Scientist: The target is a DUF4279 domain-containing protein from Paraburkholderia youngii, and the binder is a nanobody, each numbered sequentially along its chain.

Target: MNVHQLAHASFSIAGDDLDPDVWTRYFGVSPDTAIVKGKRFLTPSGRLSSVPGRTGVWGVRSKAAVHSDSLEPHLRYLIDRLNLPRDDLRQLLADKGAQMRFFCYWDNERGDRVPDVPDDIRTMMEAMGGTVEIDEYR

Starting nanobody: EVQLVESGGGLVQAGGSLRLFCAASGFTFGDANMAWLRQAPGKRREWVALIMPGDITDYADSVKDRFTISRDNAKNTVSLQMNSLKPEDTAIYFCAREVDYDFDLWGQGTQVTVSS

Computed backbone of the complex, before any changes:
Amino acid sequence: MNVHQLAHASFSIAGDDLDPDVWTRYFGVSPDTAIVKGKRFLTPSGRLSSVPGRTGVWGVRSKAAVHSDSLEPHLRYLIDRLNLPRDDLRQLLADKGAQMRFFCYWDNERGDRVPDVPDDIRTMMEAMGGTVEIDEYR
Amino acid sequence: EVQLVESGGGLVQAGGSLRLFCAASGFTFGDANMAWLRQAPGKRREWVALIMPGDITDYADSVKDRFTISRDNAKNTVSLQMNSLKPEDTAIYFCAREVDYDFDLWGQGTQVTVSS
């Protein structure tokens, strides 16, 4: 029954100089993805990557914790877990030269589904200097 | 079947140019990032160039200003123009798809050899 989810999301901070431990301490959350540029990293399968990281990445995912074919529950989970919004985050990203985003998986095989990203979440991310990106599969 | 197939490799003298091509079948590029990576003899595989939706590009420092990645959505291809080639550019060049910072699909590679 729950073999395939039609929606899930991740939150990431990325940048060439990113130290994942800084962001783990900042958010108080253990990441699902921790990449240092130029170093190999553990993939989701638990294996060492075949390619060193092209940039630094700190990320958390909703897929294991949220079961929904709509994006909103996945995004609300991530917002709650990371305690977003945060007043100092826009400046911290700018100081670190880092980019922040939600990356949203959206399975739309029949072409009749519209990604349900709430307007308040889009506004919150823009205010902090981040983006919401949809990865749609038809 | 989902595939990436590289072509255009060969032998070239230092200072010369080559253009590599990558053809996708079984999927369209869509919102995925497409990349070129390379592996020189005895060295680890490294990324070289990345092209993102909206034709936003990024390059490794070692190839910046010499290599240009581009794509043709109508032909479902990605290319890498390599100019001012050096012997250290000798490698097997791979086309790959990147989704959420993970390279999840690879071609078989095409050999580029730059003679001094």
């Amino acid at each position: 029954m729950n073999v395939h989810q039609l929606a899930h999301a991740s939150f990431s901070i990325a940048g060439d100089d990113l130290d994942p431990d800084v962001w783990t301490r900042y958010f108080g959350v253990s990441p699902d993805t921790a990449i240092v540029k130029g170093k190999r990293f553990l993939t989701p399968s638990g294996r060492l990557s075949s390619v060193p990281g092209r940039t630094g990445v700190w990320g958390v995912r909703s897929k294991a914790a949220v079961h929904s074919d709509s994006l909103e529950p996945h995004l609300r989970y991530l917002i709650d877990r990371l305690n977003l919004p945060r007043d100092d985050l826009r400046q911290l990203l700018a100081d670190k030269g880092a980019q922040m985003r939600f990356f949203c998986y959206w399975d739309n095989e029949r072409g009749d589904r519209v990604p349900d990203v709430p307007d308040d979440i889009r506004t919150m991310m823009e205010a902090m200097g981040g983006t919401v990106e949809i990865d749609e599969y038809r | 079947e989902v595939q990436l197939v590289e072509s255009g490799g060969g032998l070239v003298q230092a200072g010369g140019s080559l253009r590599l091509f990558c053809a996708a079948s079984g999927f369209t590029f869509g919102d995925a990032n497409m990349a070129w990576l390379r592996q020189a003899p005895g060295k680890r595989r490294e990324w070289v160039a990345l092209i993102m939706p909206g034709d936003i590009t990024d390059y490794a420092d070692s190839v910046k200003d010499r290599f240009t990645i581009s794509r043709d959505n109508a032909k479902n291809t990605v290319s890498l123009q390599m100019n001012s080639l050096k012997p250290e550019d000798t490698a097997i060049y791979f086309c790959a798809r990147e989704v959420d910072y993970d390279f999840d699909l690879w071609g078989q590679g095409t050999q580029v050899t730059v003679s001094s």

How does the nanobody sit?

Colleague: All structures and outcomes here come from computation, not from experiment. In CDR3, binder D100 hydrogen-bonds to target S10, forms a salt bridge with target R101 and packs against target F103, as does binder V99. Binder Y101 lies against target A14, R54, T55, V57 and R101. Binder W47, L50 and E98 surround target R54, with E98 forming a salt bridge. Binder L37, R45, F103 and W106 gather around target V51.

Scientist: The first trial makes the binder substitutions N33→R, D100→G and Y101→S. Besides those CDR3 contacts, N33 in CDR1 grazes target R54. What happens?

Colleague: Predicted affinity decreases sharply, and no reliable pose emerges. Losing both a salt bridge and an aromatic ring may be responsible, but the three effects cannot be separated.

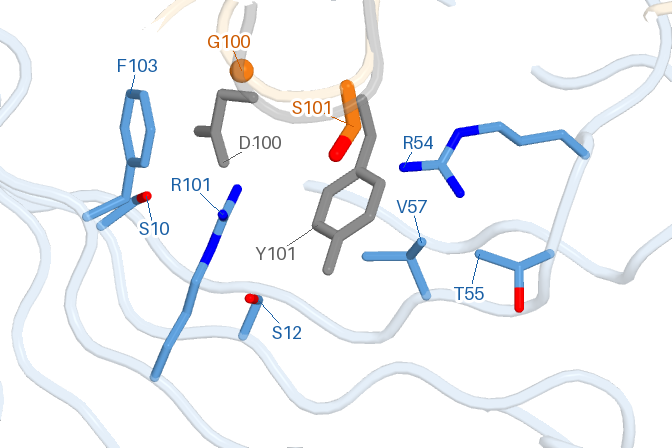
Y101→S and D100→G overlaid on the earlier pose near target S10, R54 and R101, with old side chains gray, new ones orange and target residues blue. Dashes in these pictures mark polar contacts in a single prediction; the description keeps to bonds found in a majority of the models.

Scientist: What about T28→I and D31→F in CDR1, with F103→Y in CDR3? T28 has no steady contact, D31 brushes target I134, D135 and E136, and binder F103 meets target V51.

Colleague: This design is predicted to bind more tightly and becomes the baseline. I28 packs against target R138, F31 against target E136, and Y103 stays on target V51, although binder E98 and Y101 lose some packing. Removing an acid beside target acids may contribute, but no substitution can take sole credit.

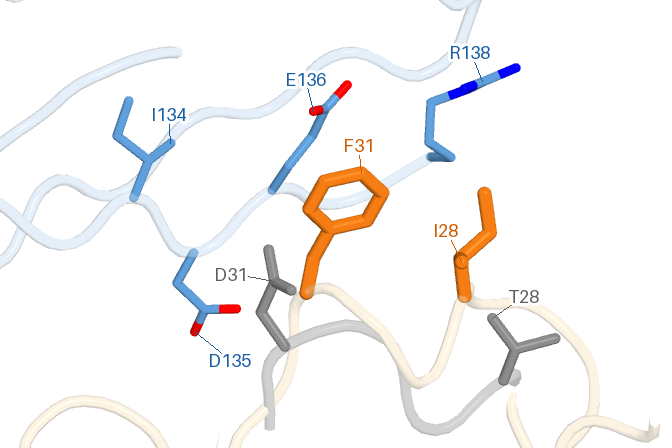
D31→F and T28→I beside target D135, E136 and R138.

Scientist: Next come N33→Y and D102→A. N33 now has no steady partner, and D102 in CDR3 only skims target T43 and P44.

Colleague: Predicted affinity increases, so both are carried forward. Y33 hydrogen-bonds to target R101 and E133 and packs on target F103, while binder Y101 regains target A14 and T55. A102 makes no lasting contact. Tyrosine's longer reach is the likelier explanation, though the two changed together.

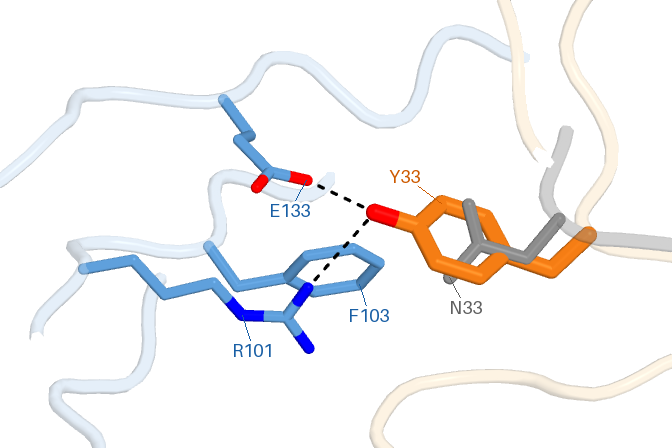
N33→Y with target R101, F103 and E133.

Scientist: Suppose we try Y33→E, D100→S and Y101→F, changing three residues that all contact target R101.

Colleague: That is expected to hurt badly, with no dependable pose. Serine cannot form the salt bridge, and glutamate might be repelled by target E133.

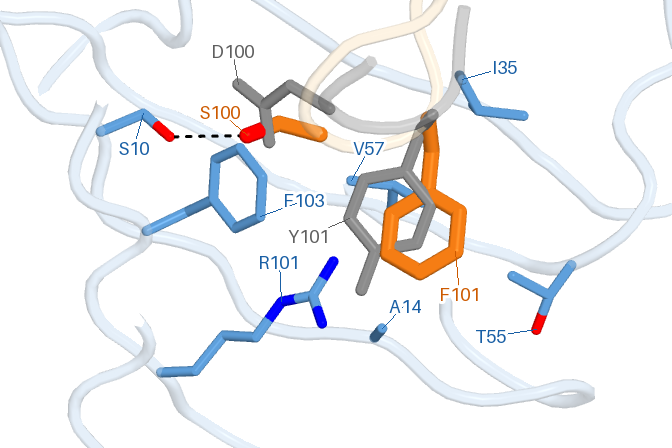
Y101→F and D100→S near target S10, V57 and R101.

Scientist: And Y33→T with Y101→A? The first tyrosine bonds to target R101 and E133, and the second covers the patch around target V57.

Colleague: The variant is predicted to bind far more weakly, and its placement is uncertain. These short side chains probably cannot span the distances the rings did.

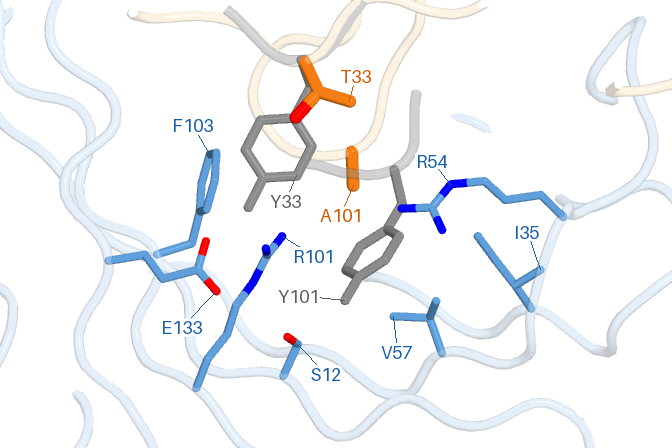
Y101→A and Y33→T laid onto the earlier pose near target V57, R101 and E133.

Scientist: How do V99→D and Y101→D fare? V99 now lightly touches target F103, D135 and Y137, while Y101 has its usual patch.

Colleague: Predicted affinity falls steeply, without a convincing pose. One aspartate would sit near target D135 and the other against partly nonpolar surface, so either could be costly.

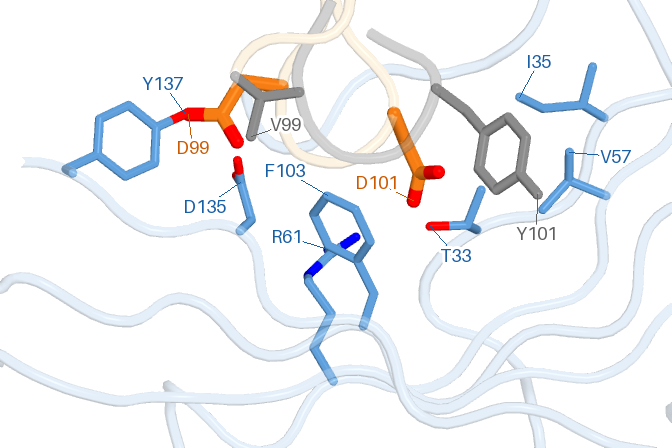
Y101→D and V99→D superimposed on the earlier pose near target V57, D135 and Y137.

Scientist: Take E98→R alone, at the salt bridge to target R54.

Colleague: It is expected to hurt greatly, and no trustworthy pose remains. The likely reason is that an attractive charge pair gives way to two arginines facing each other.

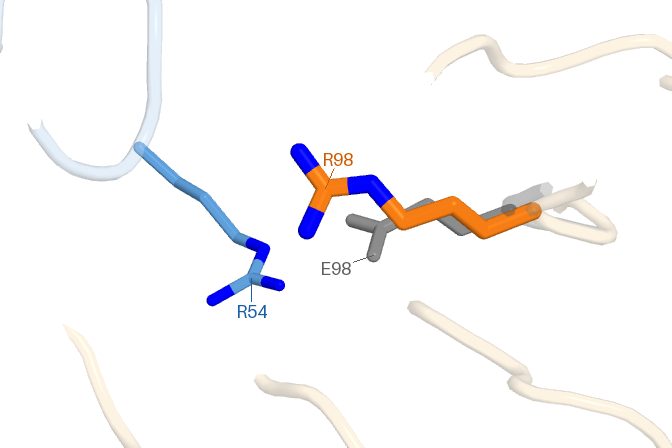
E98→R laid onto the earlier pose beside target R54.

Scientist: Now V99→A, Y101→F and Y103→N. V99 grazes target F103, D135 and Y137, Y101 covers the target V57 patch, and Y103 rests on target V51.

Colleague: Binding is predicted to be much weaker. A99 and F101 keep the same partners, and binder D100 even adds a salt bridge to target R61, but N103 loses target V51. That points toward the missing ring at binder position 103, without isolating it.

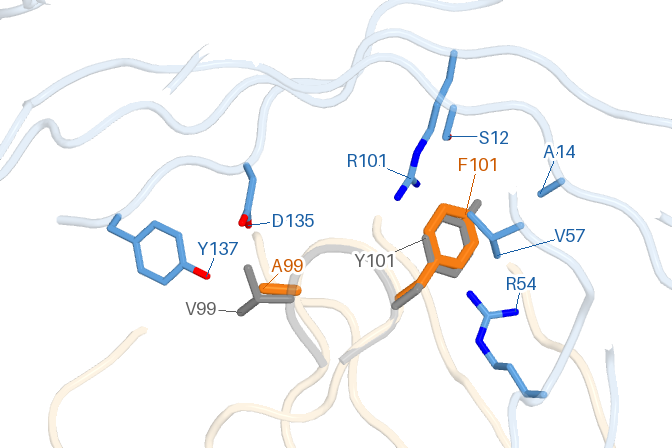
Y101→F and V99→A near target R54, V57, D135 and Y137.

Scientist: What if E98→R comes with D100→I? The original acids pair with target R54 and R101, respectively.

Colleague: Predicted affinity drops heavily, and the pose is unresolved. Both salt bridges become impossible, but E98→R is so damaging alone that we learn little about isoleucine.

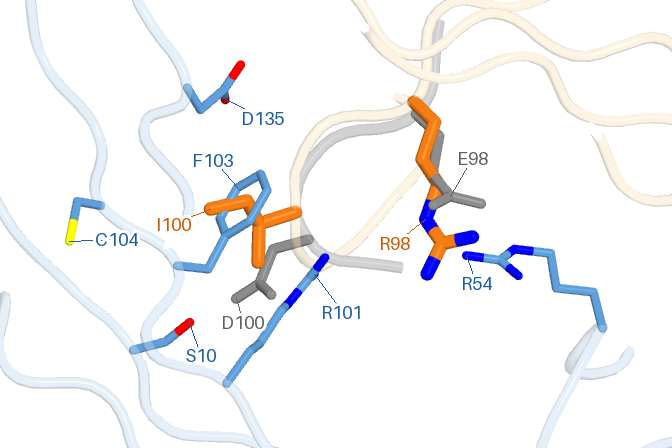
D100→I and E98→R overlaid on the earlier pose near target S10, R54 and R101.

Scientist: Consider Y33→F, L50→Y and Y101→M. Y33 bonds to target R101 and E133, while L50 in CDR2 and Y101 both lean on target R54.

Colleague: Together they are expected to hurt severely, leaving no credible pose. Phenylalanine lacks the hydrogen-bonding hydroxyl, and the other two may fit poorly around that arginine.

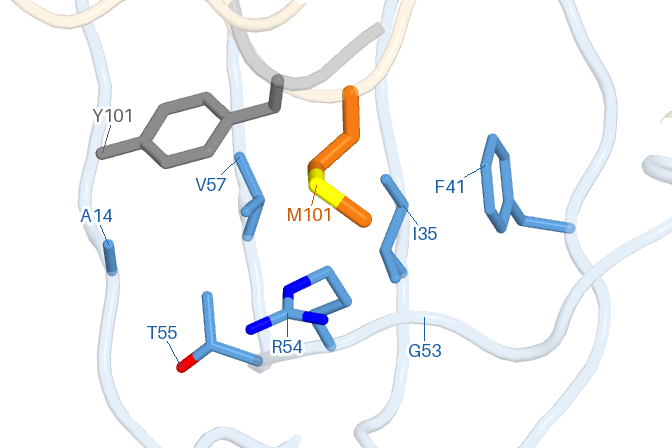
Y101→M near target A14, R54, T55 and V57.

Scientist: What does I28→Q do, where isoleucine packs against target R138?

Colleague: Predicted affinity is essentially unchanged, and the baseline keeps I28. Glutamine makes no steady contact, which suggests that this packing contributes little.

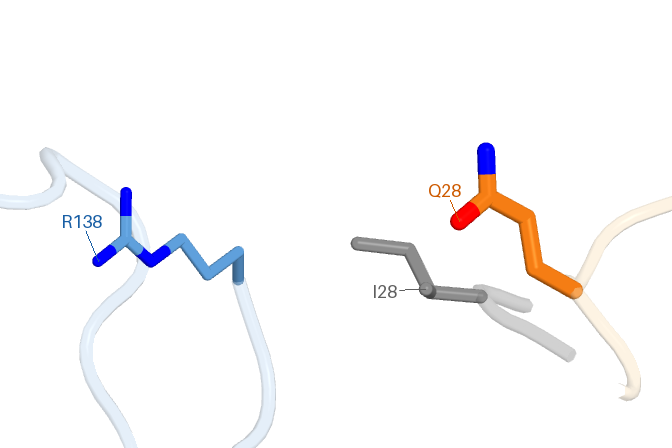
I28→Q beside target R138.

Scientist: And E98→R with Y101→A? Both original residues contact target R54.

Colleague: This pair is predicted to bind much more weakly, with no settled pose. The charge reversal could account for that by itself, so alanine's share is unknown.

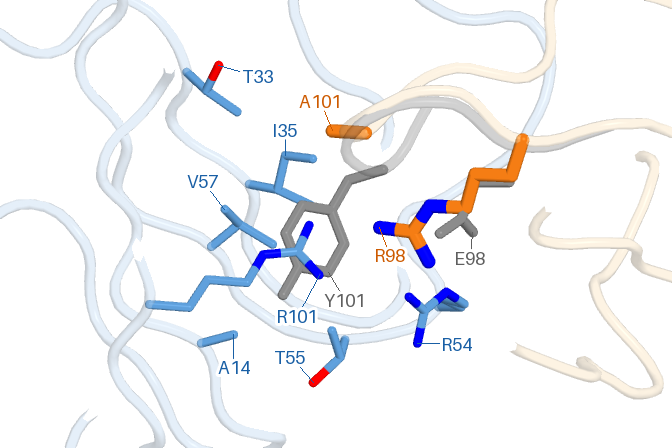
Y101→A and E98→R placed on the earlier pose near target R54, V57 and R101.

Scientist: Try Y33→K alone, replacing the ring that touches target R101, F103 and E133.

Colleague: Predicted affinity decreases. Lysine forms a salt bridge with target E133, but brings its positive charge close to target R101 and loses the packing on target F103. Tyrosine probably suits this mixed-charge site because its neutral hydroxyl can bond to both partners.

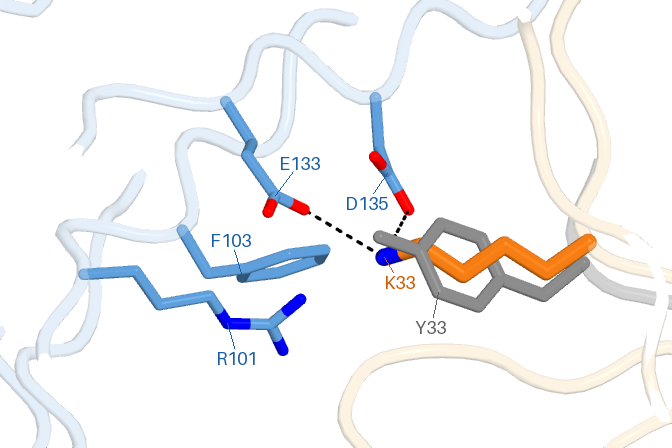
Y33→K among target R101, F103, E133 and D135.

Scientist: How about F31→K? In the baseline, F31 has only glancing contact with target D135 and E136.

Colleague: That is expected to help, and K31 joins the baseline. It has no steady target partner, so contacts do not explain the gain. Longer-range attraction to those acids is plausible, and would also fit the earlier gain when D31 was replaced.

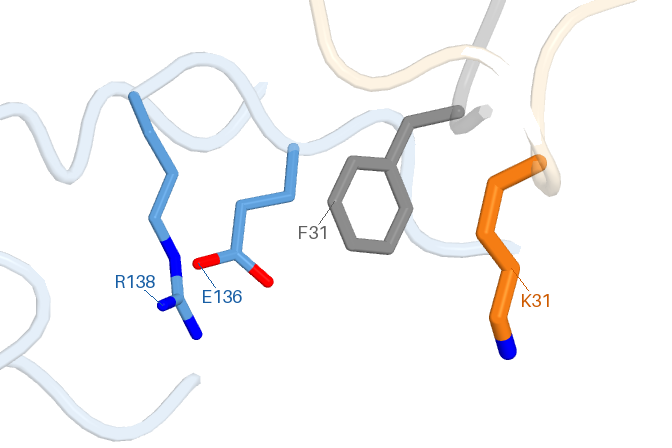
F31→K near target E136 and R138.

Scientist: Then L50→E, where leucine packs against target R54?

Colleague: The design is predicted to bind far more weakly and has no reliable pose. An acid near arginine might seem attractive, but this spot may need leucine's size and nonpolar surface, with binder E98 already supplying the countercharge.

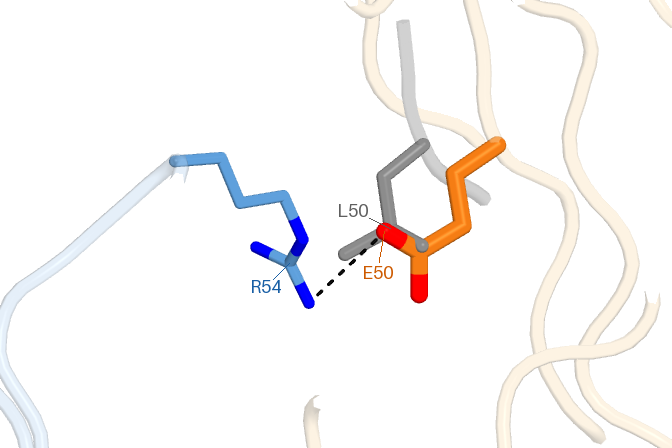
L50→E beside target R54.

Scientist: What follows from R97→Y in CDR3, where arginine just brushes target Y137?

Colleague: Predicted affinity decreases greatly. Y97 hydrogen-bonds to target D135 and Y137 and packs on the latter, yet binder W106 loses target V51. The new ring may shift the nanobody, or the positive charge may be missed. Either way, added contacts do not guarantee a better prediction.

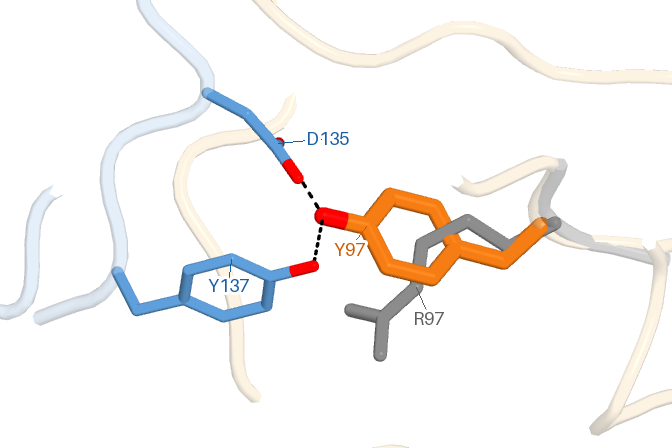
R97→Y with target D135 and Y137.

Scientist: And Y33→F, Y101→E and Y103→Q? These tyrosines meet target R101 and E133, the target V57 patch, and target V51, respectively.

Colleague: The combination is expected to hurt substantially, and no clear pose is found. It removes a bonding hydroxyl and two packing rings, so the cost may be shared.

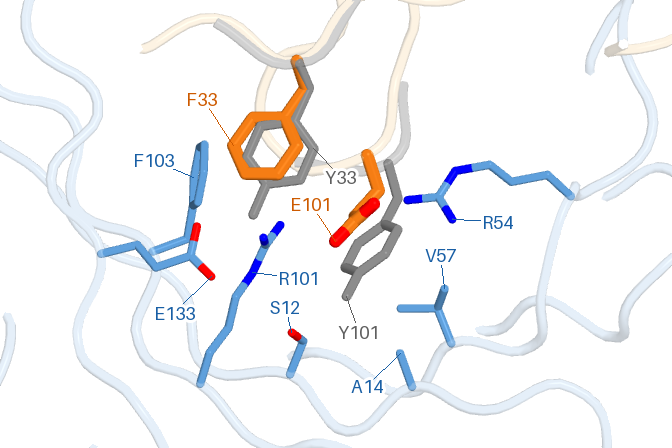
Y101→E and Y33→F laid onto the earlier pose near target R54, V57, R101 and E133.

Scientist: Which design comes out best overall?

Colleague: The baseline carrying T28→I, D31→K, N33→Y, D102→A and F103→Y. It is predicted to bind far more tightly than the start, with a confidently modelled interface.

Final nanobody: EVQLVESGGGLVQAGGSLRLFCAASGFIFGKAYMAWLRQAPGKRREWVALIMPGDITDYADSVKDRFTISRDNAKNTVSLQMNSLKPEDTAIYFCAREVDYAYDLWGQGTQVTVSS

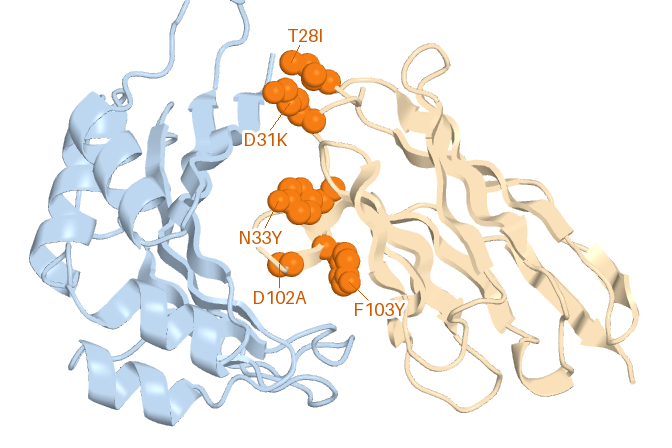
The whole final complex, with the target pale blue, the binder pale orange and side chains that differ from the start as orange spheres.

Scientist: So what does this target want from a binder?

Colleague: The predictions favor an acid at binder position 98 and leucine at 50, both facing target R54, and tyrosine at 33, bridging target R101 and E133. They prefer arginine to tyrosine at binder 97 and lysine to phenylalanine at 31, while 28 takes isoleucine or glutamine about equally.

They also support keeping binder D100 against target S10 and R101, binder Y101 over the target V57 patch, and a ring at binder 103 beside the framework residues around target V51. That evidence is less direct, because those positions changed only in combinations.

In the binder, the predictions argue against positive charge at 98 or 33, an acid at 50, and trading the interface rings for small or polar side chains.